The target, a DinB-like domain-containing protein from Flavobacterium: MNTNVQKDIVETYKKLNDTLSKFSESELNLIPYQGSWTAGQVVQHIILACSGFPELFAGNTEKTTRKPDEKIKDIDGLFLNFNIKMDAPVFLQPEKKEYSKNALNMKLLKIESELLDSASKYDLTLTCLDFQVPGFDKFTMYEWIDFALVHTQRHTHQLNNIFQYITKL

The starting design, a 79-residue minibinder: MELSALYFFRYRRYSVLVAFMPIDDDTVLVEFSASARDGGNGRKRSYEGSYIVKNDEELERAFEEFIDRVERDEARWRD

Predicted complex (target, then binder):
Amino acid sequence: MNTNVQKDIVETYKKLNDTLSKFSESELNLIPYQGSWTAGQVVQHIILACSGFPELFAGNTEKTTRKPDEKIKDIDGLFLNFNIKMDAPVFLQPEKKEYSKNALNMKLLKIESELLDSASKYDLTLTCLDFQVPGFDKFTMYEWIDFALVHTQRHTHQLNNIFQYITKL
Amino acid sequence: MELSALYFFRYRRYSVLVAFMPIDDDTVLVEFSASARDGGNGRKRSYEGSYIVKNDEELERAFEEFIDRVERDEARWRD
């Protein structure tokens, strides 16, 4: 049931790390075009968005009565449609500052380690009770991990676009 | 109403879920959910807020109002 989750975590973070490695320190902090985040800001946003999951998984749960991965197609559809343009709201914007590539890498390693630890120590078929997405039943831990991974994958695509923009001009 | 965007993030000591559901071309229903981190007395508290917004300024004000309410209620529990 969860044999692919750990592989998915590792692959998602490998692709992110490979993409981040292409940026120099100056490229990491370059505004690619007006109104855009820097690559450093995109990575910081990923870090912020993944920081709440350990607390969610350690929270209140119950036995699931439906297929534990039932919502994954819907979650994937929300995040992996690269033709839908969604601007992050102002209150989700990462701080405007210069970021260190090494500091971001260290935080990403911590997040990956925490997700892998969660995937190995919890029953991922359990339903998390503390949050509910409007219009859906409450998600299982499987579904929340998928949420975290597809969010990261969408922003990894954004990083690749930034790199293409700044290196092709 | 259909979800058009969904965010889950840490803000101060809270975990926050934000869902966006367009009502019409100019108007969006925004639902905030927050959970307070366990801060030492073992109690976990949940907060919800629902707002109708027409632009980024109204969205920012809605979030500030939601967070201000959460923080006022949290201050009561620290006593």

The site was largely hydrophobic. The binder's strands lay against the target's helical residues Ser51 to Leu56 and Phe147, and against two target loops, one carrying Pro89, Phe91 and Leu92, the other Phe131 and Pro134. None of these binders was made or tested, so all structures and outcomes are predictions.

The first step, R10M, was expected to enhance affinity and was kept. Arg10, on the binder's first strand, had rested against the target's Ser51. Methionine also reached Gly52, and its backbone hydrogen-bonded to that of the target's Leu48. A flexible, uncharged side chain probably sat more easily against this helix.

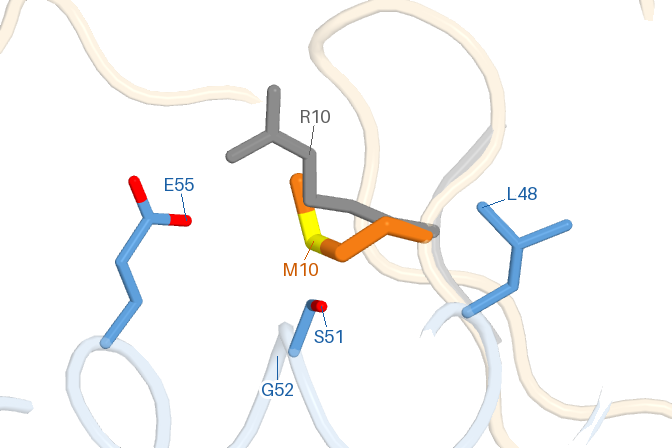
R10M near the target's Leu48, Ser51 and Gly52, with the old side chain gray, the new one orange and target residues blue. Throughout, dashed lines are the polar contacts of just the one model drawn; a bond that most other predictions lack is treated as absent in the text.

S15L, on the second strand, scored far below the best design so far. Serine had touched the target's Phe131, and leucine added Gly52 and Leu56. But the binder's Met10 lost its hydrogen bond, and its Phe9 and Val18 came away from the target's Phe91. The extra bulk may have unsettled the sheet.

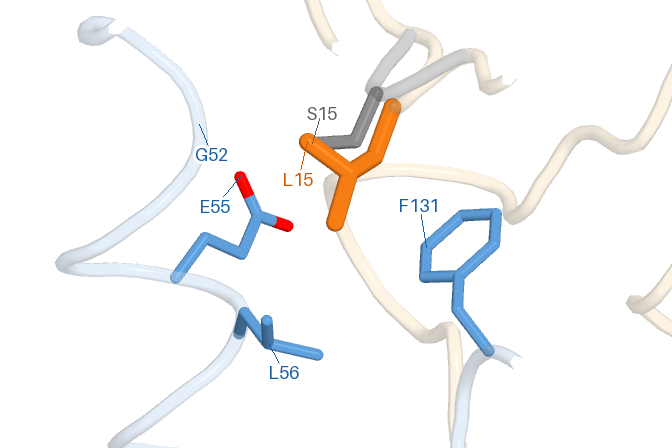
S15L with the target's Gly52, Leu56 and Phe131.

Next came L3F, S35V and K44R together, with a large predicted drop in affinity. The binder's Leu3 had touched the target's Leu78 and Phe136, its Ser35 had met Phe131, and its Lys44 had paired with Asp130. The variant could not be placed reliably on the target, leaving no contacts to show which change was responsible.

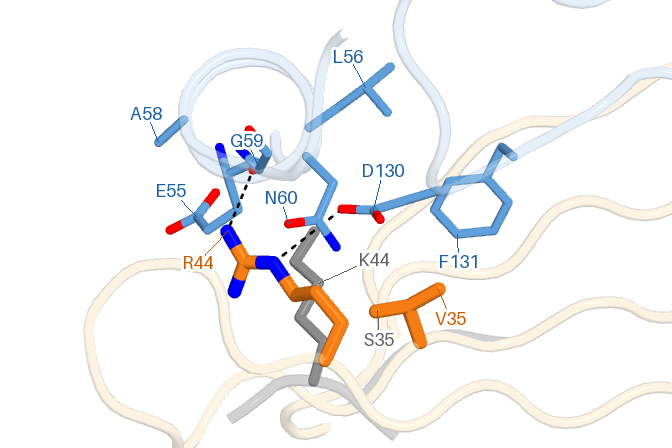
K44R and S35V with the target's Glu55, Asp130 and Phe131.

A step combining F8L, S15L and S33Q scored above the best design so far, and all three were carried forward. On the first strand, Leu8 kept the target's Phe53, Phe131 and Trp144, gave up Gly52 and Phe147, and added Leu56. The binder's Leu15 lay across Gly52, Glu55, Leu56 and Phe131. On the third strand, Gln33 was long enough to hydrogen-bond to the backbone of the target's Gln132. Since S15L alone had fared badly, shrinking position 8 may have made room for it.

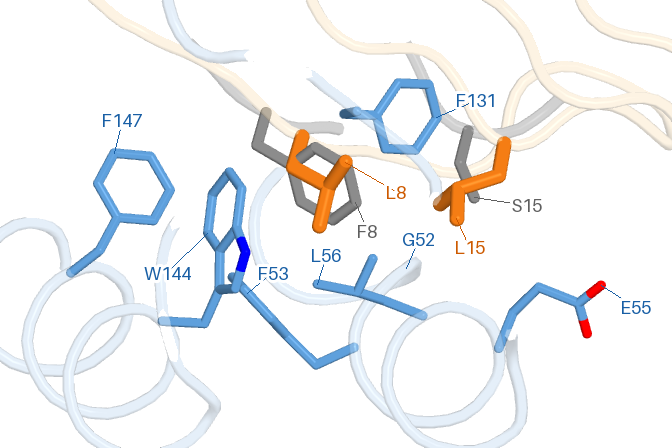
F8L and S15L among the target's Gly52, Phe53, Leu56, Phe131 and Trp144.

A19T was expected to reduce affinity. Both residues touched the target's Pro134 from the second strand, but with threonine the binder's Glu31 lost that proline. A branched, polar side chain may fit this spot less well.

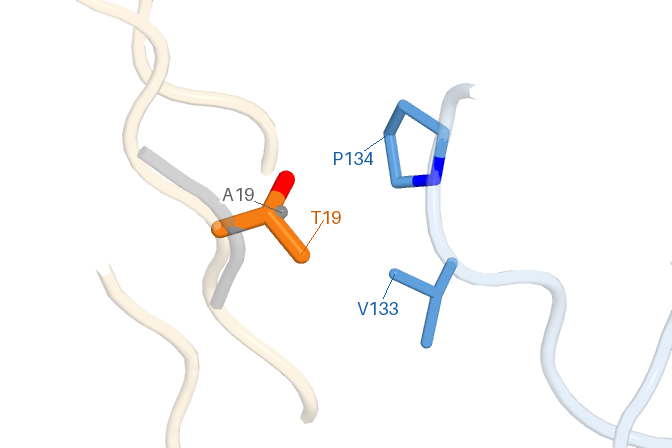
A19T beside the target's Val133 and Pro134.

M21I left predicted affinity about level and was not kept. Isoleucine leaned on the target's Pro134 as methionine had, so either hydrophobic shape seemed adequate.

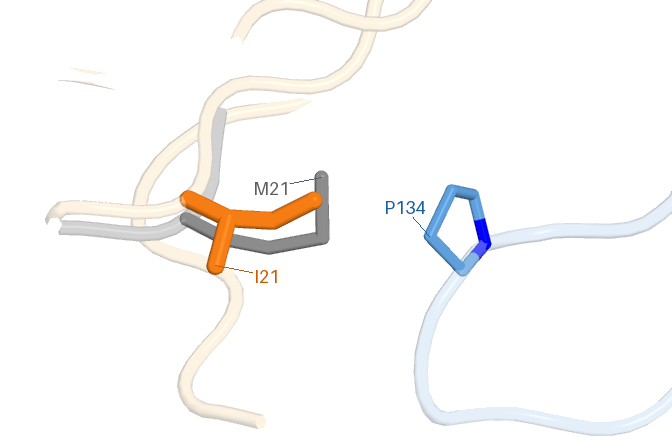
M21I against the target's Pro134.

The combination of A19T, K44R and E60M also scored about the same as the best design so far, which stayed in place. Thr19 again sat on the target's Pro134. The binder's loop residue Arg44 kept lysine's salt bridge to Asp130 and added one to Glu55, while Met60, on the binder's helix, extended glutamate's contact with Val90 to Phe91. These gains may have offset the cost of threonine.

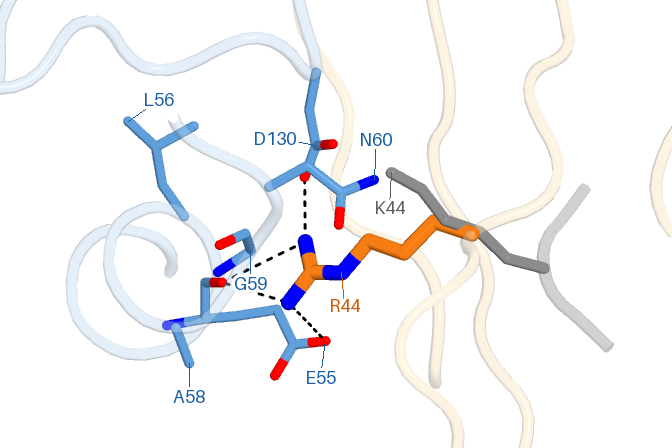
K44R with the target's Glu55 and Asp130.

Reversing an earlier change with L8F was predicted to reduce affinity. The ring regained the target's Phe147, but the binder's Leu6 lost Trp144, its Leu3 lost Phe136, and its Met10 lost a backbone hydrogen bond to Ser51. This isolated the advantage of Leu8, at least alongside Leu15, and supported the idea of crowding.

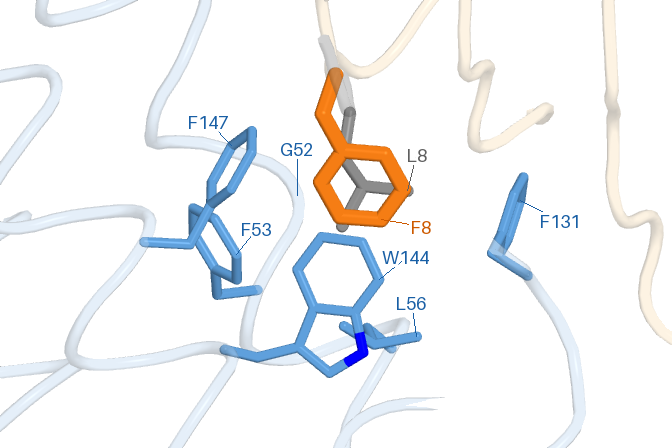
L8F among the target's Phe53, Leu56, Phe131, Trp144 and Phe147.

With L15I, L17W and F32Y, the design scored far below the best design so far. The binder's Leu15 and Leu17 had both pressed on the target's Phe131, and its Phe32 on Phe91. No dependable binding arrangement emerged. Tryptophan might have overfilled the space, but the changes could not be separated.

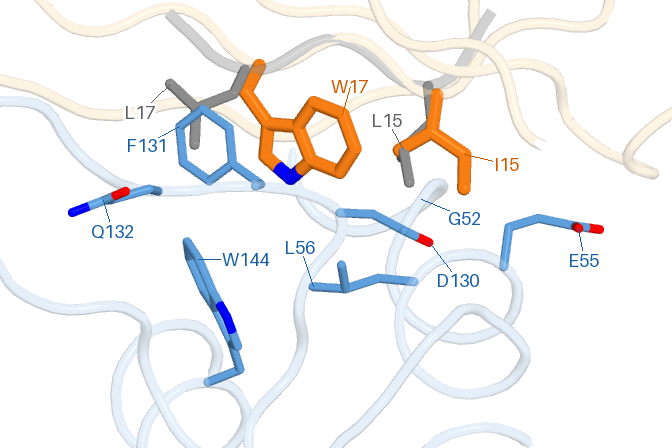
L17W and L15I near the target's Leu56, Phe131 and Trp144.

L3Y, F9L and F32Y were expected to reduce affinity sharply. The binder shifted, and Tyr3 lay against the target's Met86 and Asp87 instead of Leu78 and Phe136. Leu9 held the target's Leu92 but not Phe91, and Tyr32 traded Phe91 for Pro89. Dismantling the aromatic cluster around Phe91 was a plausible cause.

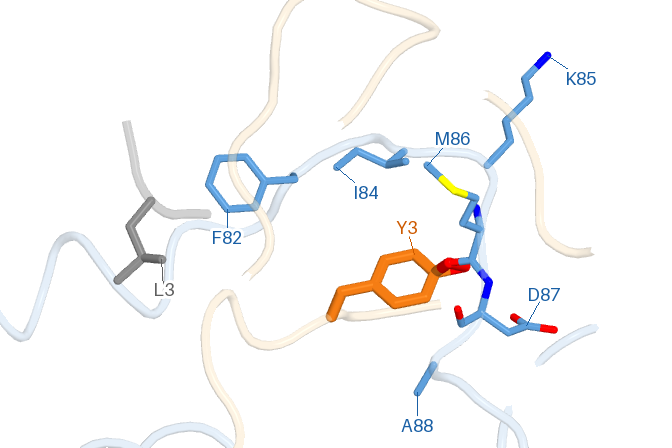
L3Y near the target's Met86 and Asp87, with the old binder laid onto the new pose.

The step with F9L, L15M and M21Q likewise scored far below the best design so far. Leu9 again fell short of the target's Phe91, and polar Gln21 only grazed Pro134. Met15 kept leucine's partners, yet the binder's Leu6 and Leu17 lost the target's Trp144. Hydrophobic packing thinned in several places, with no single change clearly to blame.

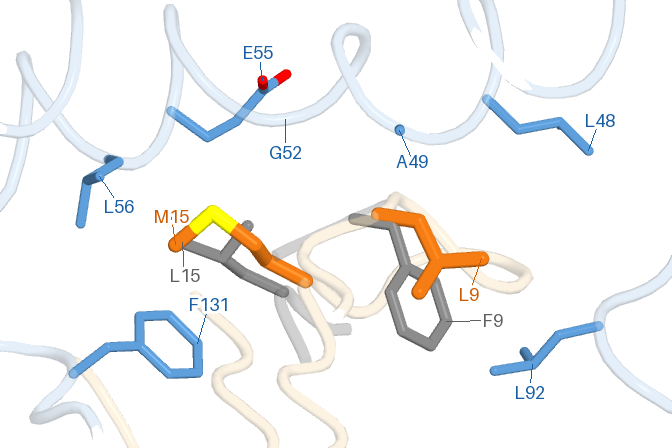
L15M and F9L with the target's Gly52, Leu56, Leu92 and Phe131.

Predicted affinity fell with L3Q, A19W and R37K. In a shifted pose, Gln3 left the target's Leu78 and Phe136 and merely brushed the loop around Met86, while Lys37 lost arginine's salt bridge to Glu55. Trp19 added the target's Phe79 and Val133, but the binder's Met21 came off Pro134. The broader reach of tryptophan apparently did not cover the losses.

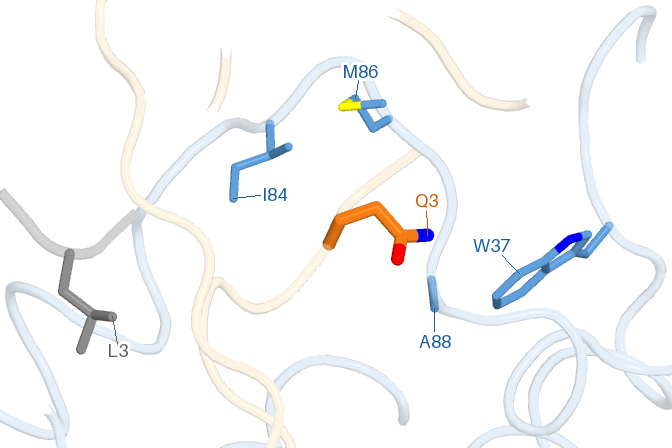
L3Q near the target's Ile84, Met86 and Ala88, with the old binder laid onto the new pose.

Q33N made little difference to predicted affinity, so glutamine stayed. The shorter asparagine still touched the target's Phe131 but missed the backbone of Gln132, suggesting that this hydrogen bond contributed little.

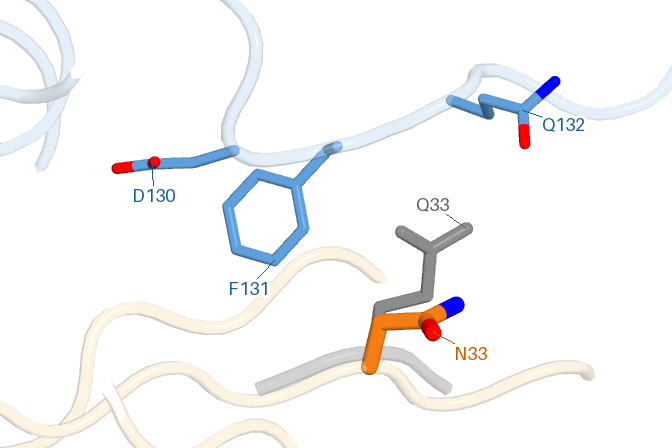
Q33N beside the target's Phe131 and Gln132.

Y7M, M10W and F32E together scored far below the best design so far. Met7 kept the target's Leu92 but lost Pro89. Trp10 touched only Glu55, giving up Ser51 and Gly52. Glu32 found no lasting partner, and the binder's Phe9 also let go of the target's Phe91. Putting a charge where an aromatic ring had sat was probably costly, though it was not tested alone.

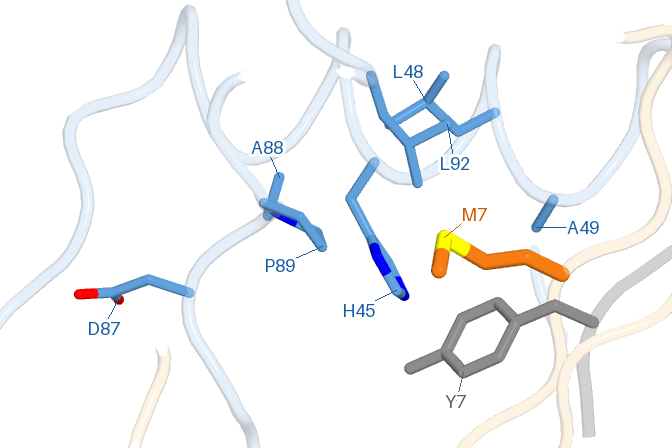
Y7M near the target's Pro89 and Leu92.

S35V, K44R and E60M were expected to enhance affinity and were kept. On the third strand, Val35 touched the target's Asp130 as well as Phe131. Arg44, whose guanidinium group can engage several oxygens, bridged the target's Glu55 and Asp130, and Met60 covered Val90 and Phe91. The credit belonged to the group. The result also cast suspicion on L3F in the earlier combination with S35V and K44R, although the surrounding design had since changed.

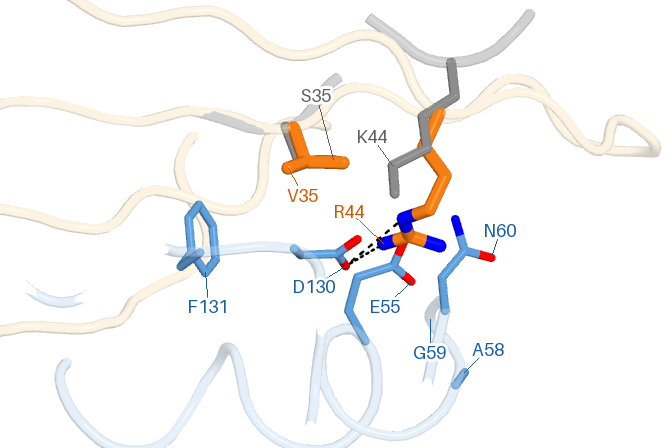
K44R and S35V with the target's Glu55, Gly59, Asp130 and Phe131.

That design was the best overall. Carrying F8L, R10M, S15L, S33Q, S35V, K44R and E60M, it scored far above the start, with a confidently predicted interface.

Its sequence: MELSALYLFMYRRYLVLVAFMPIDDDTVLVEFQAVARDGGNGRRRSYEGSYIVKNDEELMRAFEEFIDRVERDEARWRD

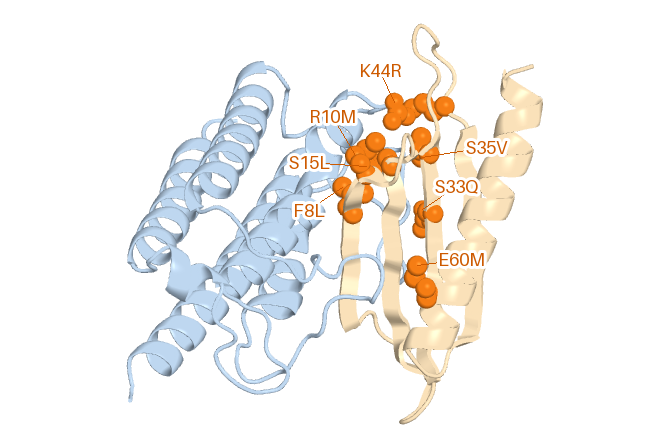
The final complex, with the target pale blue, the binder pale orange and side chains that differ from the start as orange spheres.

For this target, the predictions favored closely fitted hydrophobic side chains on two patches. Around the target's Gly52, Leu56, Phe131 and Trp144, that meant leucines at binder positions 6, 8, 15 and 17, with Met10 and Val35 alongside. The target's Pro89 to Leu92 loop suited the binder's aromatic Tyr7, Phe9, Phe20, Phe32 and Phe63, with Met60 at the edge. The target's Pro134 was best met by alanine at binder position 19 and methionine or isoleucine at 21, and its acidic Glu55 and Asp130 suited arginine at 44.

The predictions argued against pairing Phe8 with Leu15 in the binder, and against threonine at 19. Replacing its Leu3, Phe9 or Phe32 also looked risky, though each was changed only in combination. Extra contacts at one position were no guarantee of a predicted gain, especially when other residues lost their hold.